# A helical minibinder against a Bradyrhizobium response regulator

## The starting design and its site

The starting design is a 73-residue minibinder whose three helices settle around a helix of the target, a response regulator from Bradyrhizobium. All structures and effects described here come from computation, not experiment.

Target sequence: MMTQASMSESHELADPTDRSPDDKVAPAADEPNDHVDQSRAVLIVEDDFLIAMQAEAALLDAGFRVTGIATTAEEALTMAREQKPALAIMDIRLAGRRDGVEAAGDLFRELGLRCVFATAHDDLLTRTRAEPFAPLGWLSKPYTMASLTSVVRAALTRPA

Starting binder: SALEERIERVAEELYEFLRRHDGRYDPRQPEMAYEMVINQIEMYSRRGRMSAEEAIDRFERRLRRFQRRHARQ

Backbone model:
Amino acid sequence: MMTQASMSESHELADPTDRSPDDKVAPAADEPNDHVDQSRAVLIVEDDFLIAMQAEAALLDAGFRVTGIATTAEEALTMAREQKPALAIMDIRLAGRRDGVEAAGDLFRELGLRCVFATAHDDLLTRTRAEPFAPLGWLSKPYTMASLTSVVRAALTRPA
Amino acid sequence: SALEERIERVAEELYEFLRRHDGRYDPRQPEMAYEMVINQIEMYSRRGRMSAEEAIDRFERRLRRFQRRHARQ
Repeated sequence: MMTQASMSESHELADPTDRSPDDKVAPAADEPNDHVDQSRAVLIVEDDFLIAMQAEAALLDAGFRVTGIATTAEEALTMAREQKPALAIMDIRLAGRRDGVEAAGDLFRELGLRCVFATAHDDLLTRTRAEPFAPLGWLSKPYTMASLTSVVRAALTRPA
Repeated sequence: SALEERIERVAEELYEFLRRHDGRYDPRQPEMAYEMVINQIEMYSRRGRMSAEEAIDRFERRLRRFQRRHARQ
């Protein structure tokens, strides 16, 4: 979400004057410095401890990172702001008064973050409610480690 | 060892949490909580690339978040 983020005056690459303290120029411009694995970082939003632990184990085993496990819509937004995951695994039913579709709406509107939804019931109303927030996929509960990692892998390779 | 003692304490905390807050948990099987902690710590260490101590810290953070959630309710 929009914070009181500081405004930056540096716009163009200064070519070495004392007015070019933007010295963070990558030494090898041809090679991206993207060894940070944020592109494989996943937030889990799930209010059942056992399901959450199994989901984390599955994602770690498949080579993903897990940035956190949230149990409510509010926790999910807080964690997503801080950690900026590539996607969230969003259970439709959550603790608190707001459900996973409402949480996904917050994540999408504020951060552009999209979700793979997990649900015990695949119903049309839920899919219709989620559609404006550009779901990355749907996962039926109970799910296996293999099905979770397959859906997440597909979601991370999906074109925008 | 200190590590085993810590794991036993965490497993006891998990057992109490599941017994109170998870209707699927069978209270006659407290050793199941110990096995769950061991298995998750092994996954954190092996796949998450962290020491055993860091893995226990992570598990405790996860458990504490769920404990706090239920304490508010």

The binder's L14, F17, F59, L63 and F66 surround target F49, while its L18 and M36 lie against target L50. Binder helix 2 continues along target M53, A57 and L60. The target's edges are acidic, and binder arginines pair with D48, E56, D61 and E75. Each variant is compared with the template, the best design up to that point.

## The pocket around target F49 and its rim

The first variant changes F to Q at position 17, R to Q at 47, R to Q at 65 and F to K at 66. The predicted effect is strongly negative, and no reliable pose emerges. In the template, both phenylalanines touch target F49, and the arginines pair with target D61 and E75. Nonpolar cover and charge pairing are removed together, so their shares cannot be separated.

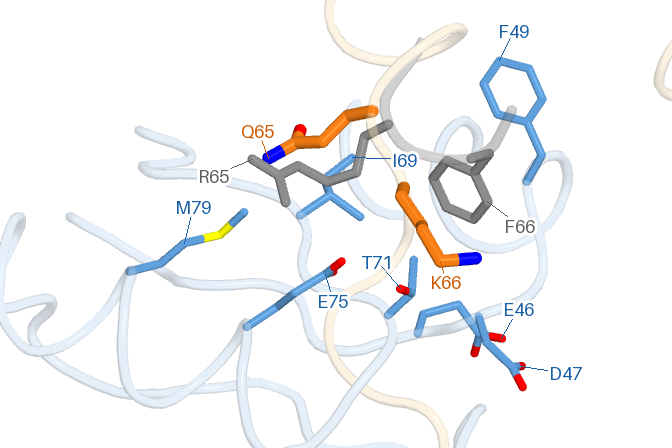
F66K and R65Q on the template's pose near target F49, I69 and E75, with old side chains gray, new ones orange and target residues blue. Throughout, dashed lines are the polar contacts of just the one model drawn; the text goes by what most predictions agree on, which may be fewer bonds.

Changing A to T at position 2, H to Y at 21, R to G at 24 and A to G at 55 has a neutral predicted effect. Only R24 has a steady contact to lose, its salt bridge with target D48. That bridge appears dispensable, although the shifted pose may compensate by bringing binder R49 onto target L60. The template is kept.

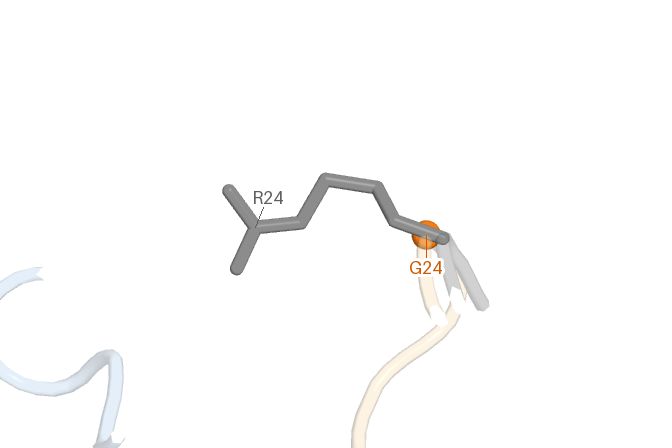
R24G, with the old binder laid onto the new pose and no target residue close enough to draw.

With E to D at position 4 and D to R at 57, the predicted effect is large and negative. The pose moves, but neither position touches the target steadily before or after. The contacts do not explain the loss.

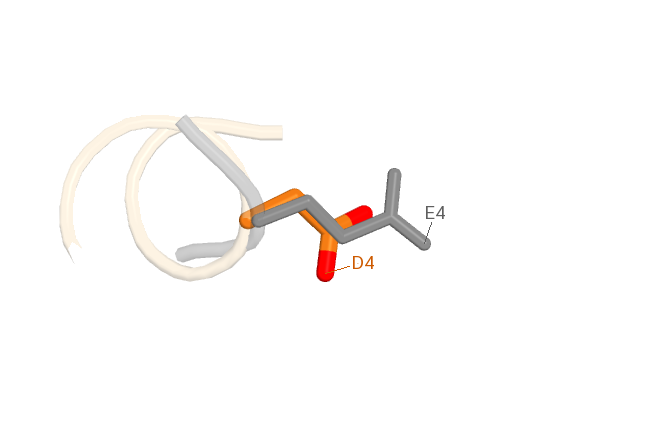
E4D, with the old binder overlaid on the new pose and no target residue within drawing range.

The next variant combines L to V at position 18, Q to K at 40, Y to R at 44 and R to Y at 69. Its predicted effect is sharply negative, leaving no dependable pose. The original residues span the site: L18 meets target L50, Q40 hydrogen-bonds to the backbone of target M53, Y44 hydrogen-bonds to target E56, and R69 reaches target T72 and A95. Added positive charge, though plausible near an acidic surface, does not rescue this combination.

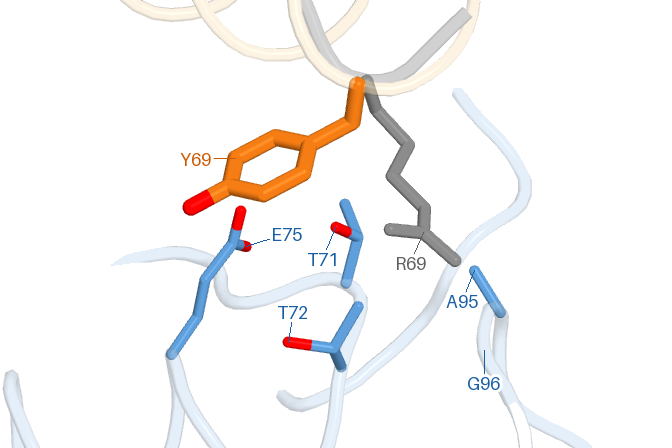
R69Y on the template's pose, near target T71, T72, E75 and A95.

Substituting R to K at position 47, F to H at 59, R to Y at 65 and F to L at 66 gives a strongly negative predicted effect. The binder cannot be placed with confidence. Lysine preserves the charge that faces target D61, but the group gives up the bridge to target E75 and alters the rings beside target F49. Histidine, being more polar than phenylalanine, may suit target F49 and M53 poorly.

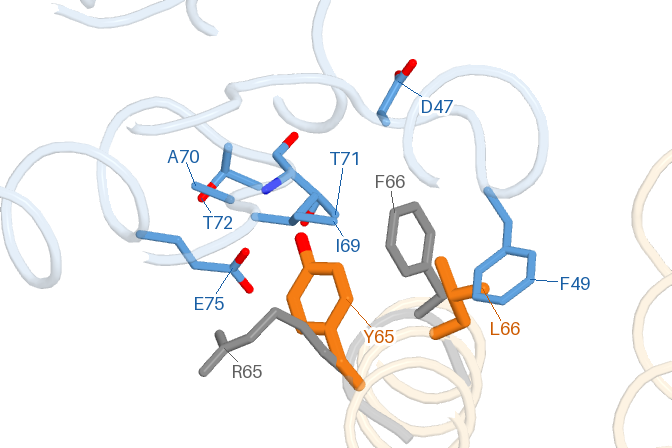
R65Y and F66L on the template's pose, beside target F49, I69, T71 and E75.

For L to V at position 63 with F to N at 66, the predicted effect is again heavily negative, without a credible pose. Both template residues touch target F49, and F66 also covers target D47, D48, I69 and T71. Shrinking these neighbours together may open the pocket too far, though neither can be blamed alone.

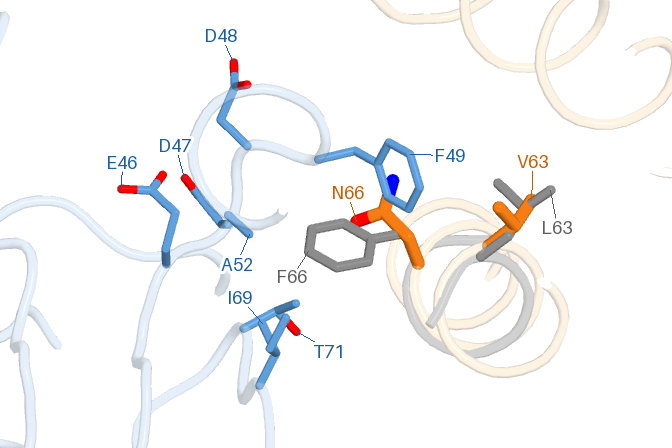
F66N and L63V on the template's pose, around target D47, D48, F49 and I69.

A variant with E to R at position 8 and S to Q at 45 is predicted to be neutral and is not retained. Neither the old nor the new side chains contact the target steadily, which fits their tolerance despite a shift in pose.

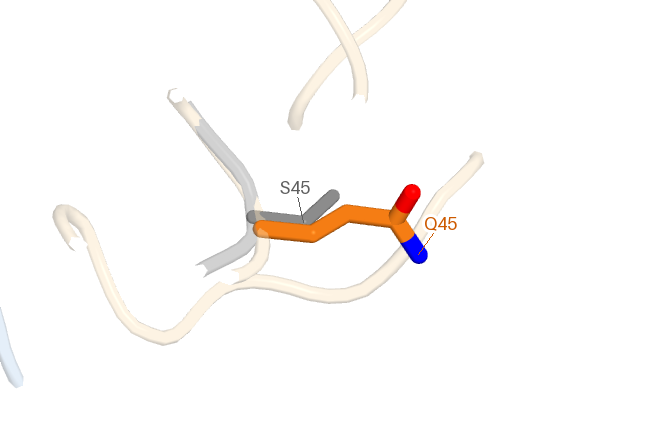
S45Q, with no target residue near enough to be shown.

When L to A at position 14 accompanies R to K at 47, F to L at 66 and R to M at 69, a large negative effect is predicted. No trustworthy pose remains. L14 and F66 contact target F49 in the template, so smaller replacements may again underfill the pocket. The altered contacts with target D61 and T72 could also contribute.

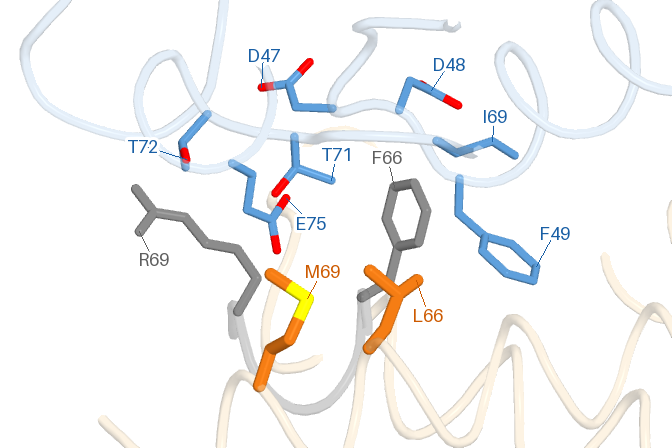
F66L and R69M near target F49, I69, T71 and T72.

## Binder helix 2 and the surface from target L50 to D61

Changing E to D at position 4, Q to T at 29, M to F at 36 and S to T at 51 has a positive predicted effect. This variant becomes the template. Only position 36 contacts the target: methionine meets L50, whereas phenylalanine spreads across L50, M53 and Q54. A broad ring suits this largely nonpolar patch and is the likeliest cause, though it is not tested alone.

The pose also shifts. Binder R49 replaces R47 against target L60 and hydrogen-bonds to its backbone, while binder Y44 gains target M53. Near target D48, both the R24 salt bridge and the like-charge approach of binder D22 disappear.

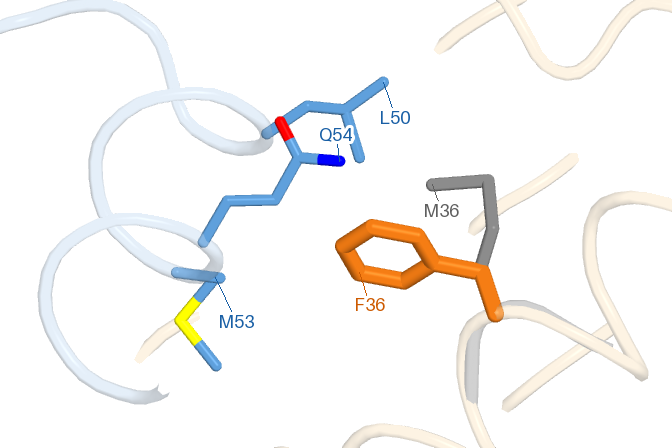
M36F against target L50, M53 and Q54, with the old binder laid onto the new pose.

With M to V at position 43 and A to G at 55, the predicted effect is positive, and both substitutions enter the template. M43 reaches target A57, D61 and M145, whereas V43 sits on A57 and L60. A compact, branched side chain may fit this nonpolar spot more neatly. Position 55 has no steady contact, but an indirect role remains possible. As the pose adjusts, binder R58 gains a salt bridge with target E31, and Y44 leaves target M53.

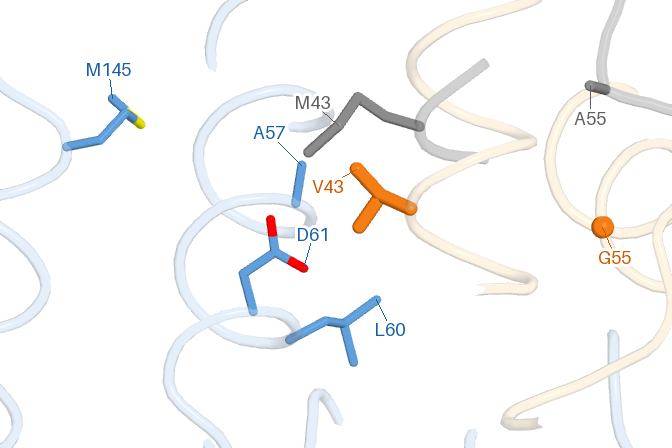
M43V and A55G, with target A57, L60, D61 and M145.

The combination of D to R at position 57 and H to K at 70 leaves the prediction essentially unchanged, and the template stays. Only a glancing contact between H70 and target D47 is lost at these positions. Elsewhere, binder R69 gains a hydrogen bond to target T71 while R58 loses target E31. Both halves of the earlier unfavorable pair at positions 4 and 57 are thus tolerated in later backgrounds.

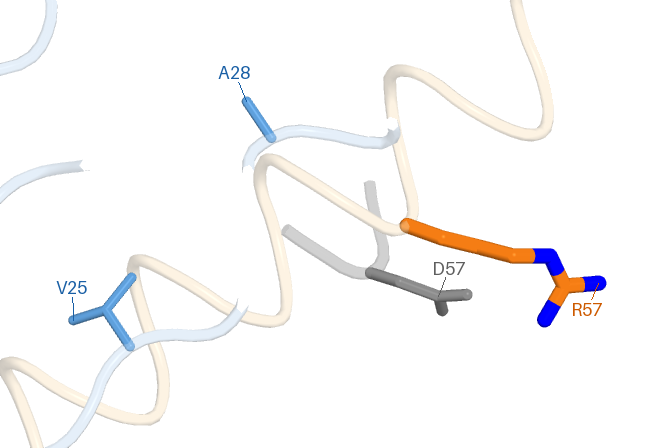
D57R near target V25 and A28.

Changing Q to E at position 40 and R to F at 49 produces a strongly negative predicted effect. The new residues still touch target M53 and L60, respectively, but both backbone hydrogen bonds vanish, as does the bridge from binder R58 to target E31. Glutamate also places a negative charge near target E56. Lost hydrogen-bond donors and charge repulsion plausibly act together.

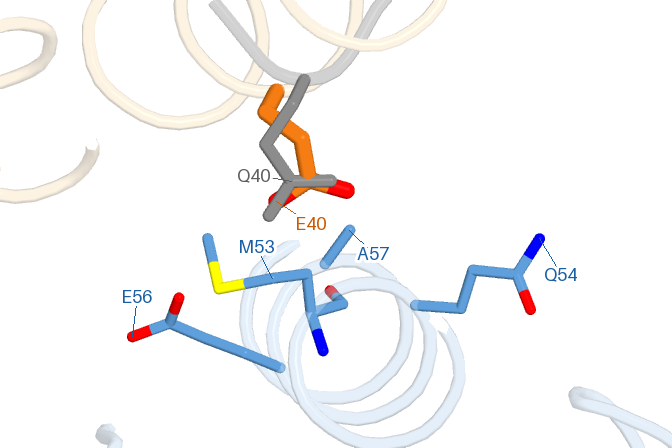
Q40E beside target M53, Q54, E56 and A57.

## The shoulder at target M53 and the acidic flanks

For F to M at position 59 with R to Q at 61, the predicted effect is negative. M59 keeps the contacts with target F49 and M53, and position 61 has no steady partner. A flexible chain may fill the space less well than a ring, or the lost positive charge may matter. A new hydrogen bond from binder R69 to target T71 does not offset the cost.

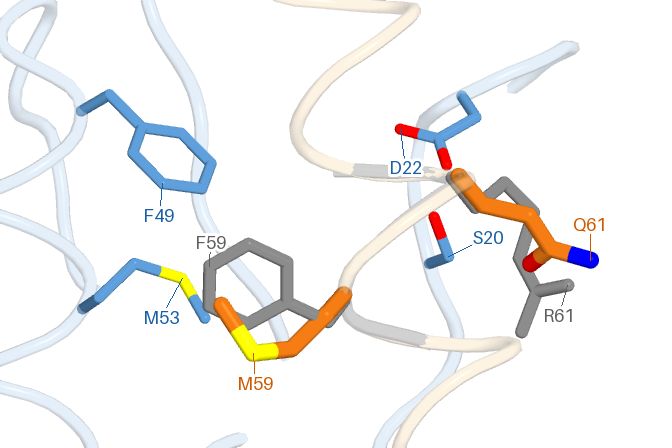
F59M and R61Q with target S20, D22, F49 and M53, the old binder overlaid on the new pose.

A negative effect is also predicted for R to Y at position 46 with R to K at 61. R46 forms a salt bridge with target D61, whereas tyrosine finds no steady partner. Binder position 61 stays out of contact, and R58 loses target E31. Weaker charge pairing is a reasonable explanation.

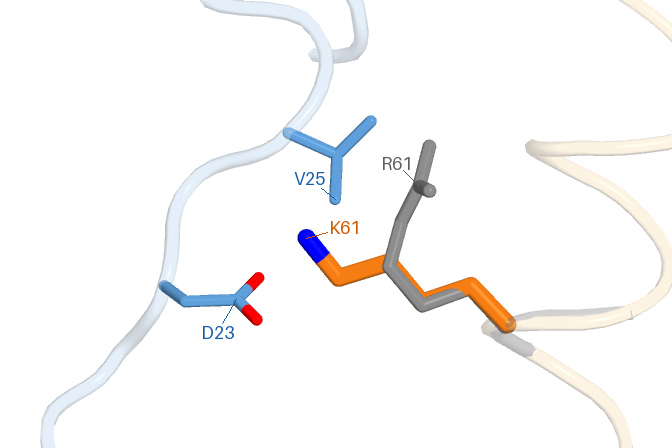
R61K near target D23 and V25, with the old binder laid onto the new pose.

Substituting Q to M at position 40 and E to N at 54 has a negative predicted effect. Methionine lies against target M53 and A57 but cannot supply glutamine's hydrogen bond to the M53 backbone. N54 only brushes target D30, and binder R47 displaces R49 in packing against target L60. As with glutamate at position 40, the loss suggests that the amide's donor group is useful.

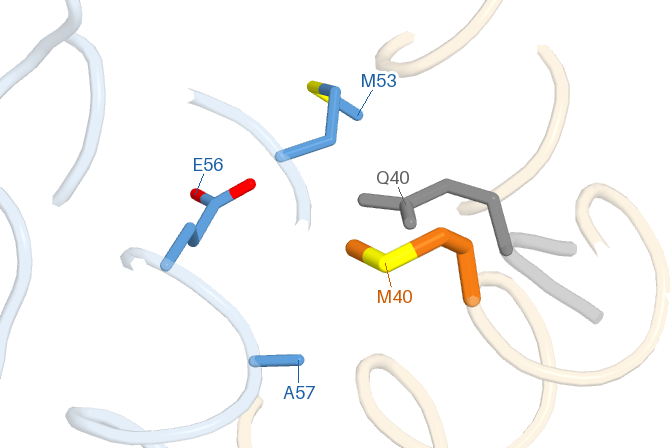
Q40M beside target M53, E56 and A57.

Another variant carries L to T at position 14, V to S at 43, R to P at 46 and R to E at 65. The predicted effect is severely negative, and the pose becomes uncertain. Small polar residues replace those packed against target F49, A57 and L60. The arginines that engage target D61 and the backbone of target I69 also go, and proline may strain the binder's loop. Any of these could contribute.

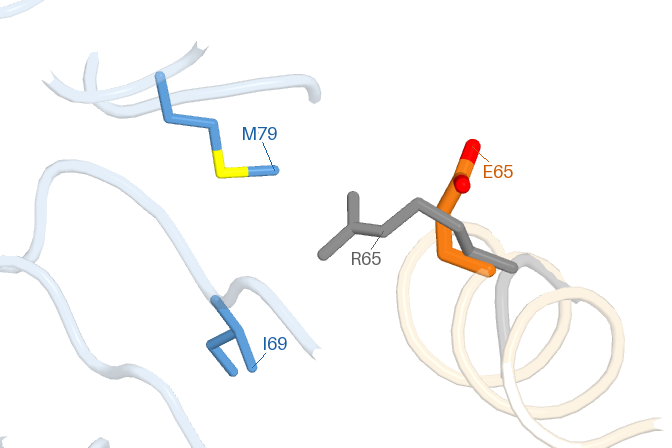
R65E on the template's pose, near target I69 and M79.

With L to Q at position 18, R to Q at 46, R to H at 62 and R to L at 65, the predicted effect is negative. Q18 still meets target L50, and H62 still meets target M53 and I69, but the salt bridge from position 62 to target E56 becomes a hydrogen bond. Q46 and L65 merely graze target D61 and I69, and binder R58 loses target E31. Much of the packing survives while the polar contacts thin out, which probably explains the decline.

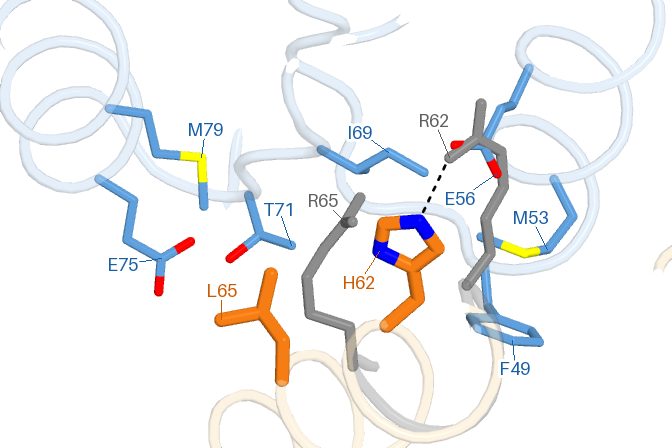
R62H and L65 in place of R65, near target M53, E56 and I69.

## The binder's loops and helix 3

Changing Y to S at position 25 and R to G at 49 brings a large negative predicted effect, with no convincing pose. In the template, Y25 covers target D48 and L50 and hydrogen-bonds to the backbone of target F49. R49 provides similar packing and backbone bonding at target L60. The short replacements probably release both ends of the target helix.

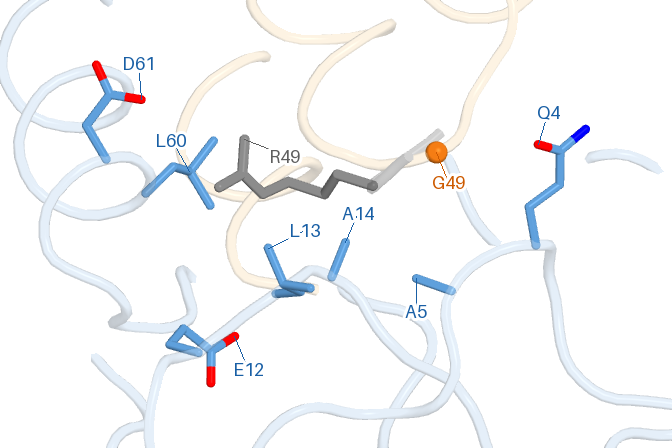
R49G on the template's pose, near target L60 and D61.

The predicted effect is neutral for R to S at position 28, V to I at 43, R to H at 58 and F to N at 66. The template is retained. Position 28 makes no steady contact, and I43 reaches target A57, D61 and M145. H58 trades salt bridges with target E31 and E56 for a hydrogen bond and packing at E56, while N66 keeps only target F49.

Elsewhere, binder Y44 moves from target E56 to A57, R62 gains target F49, and R69 bonds to the backbone of target I69. These rearrangements may compensate. F66 is therefore replaceable in this setting, where L63 is intact, despite the earlier losses involving it.

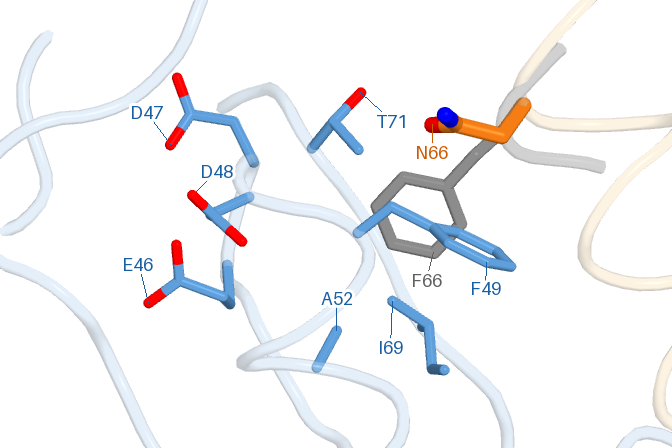
F66N beside target D47, D48, F49, I69 and T71.

## What the target asks of a binder

The best design carries D4, T29, F36, V43, T51 and G55. It has a confidently modelled interface and a large predicted advantage over the start.

Final binder: SALDERIERVAEELYEFLRRHDGRYDPRTPEMAYEFVINQIEVYSRRGRMTAEEGIDRFERRLRRFQRRHARQ

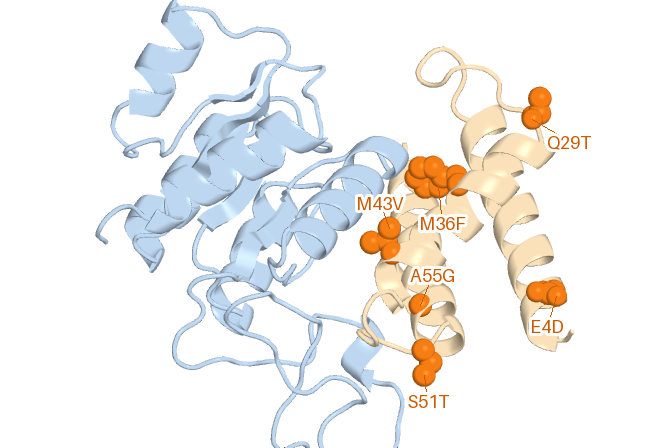
The final complex, with the target pale blue, the binder pale orange and side chains that differ from the start as orange spheres.

The predictions favor a well-filled nonpolar pocket around target F49, built from binder L14, F17, F59, L63 and F66, with some latitude at position 66. They favor L18 and an aromatic residue at 36 over target L50, and a branched nonpolar residue at 43 against target A57.

Around this core, the favored binder side chains combine packing with hydrogen bonds to the target backbone: Y25 at F49, Q40 at M53 and R49 at L60. Binder R46 and R62 answer the charges of target D61 and E56, while the bridge from R58 to target E31 appears less critical.

The predictions disfavor shrinking several pocket residues together, removing the backbone hydrogen-bond donors, stripping several arginines from the rim, and placing an acid near target E56. Because every variant combines substitutions, these preferences are firmer for groups of residues than for any single position.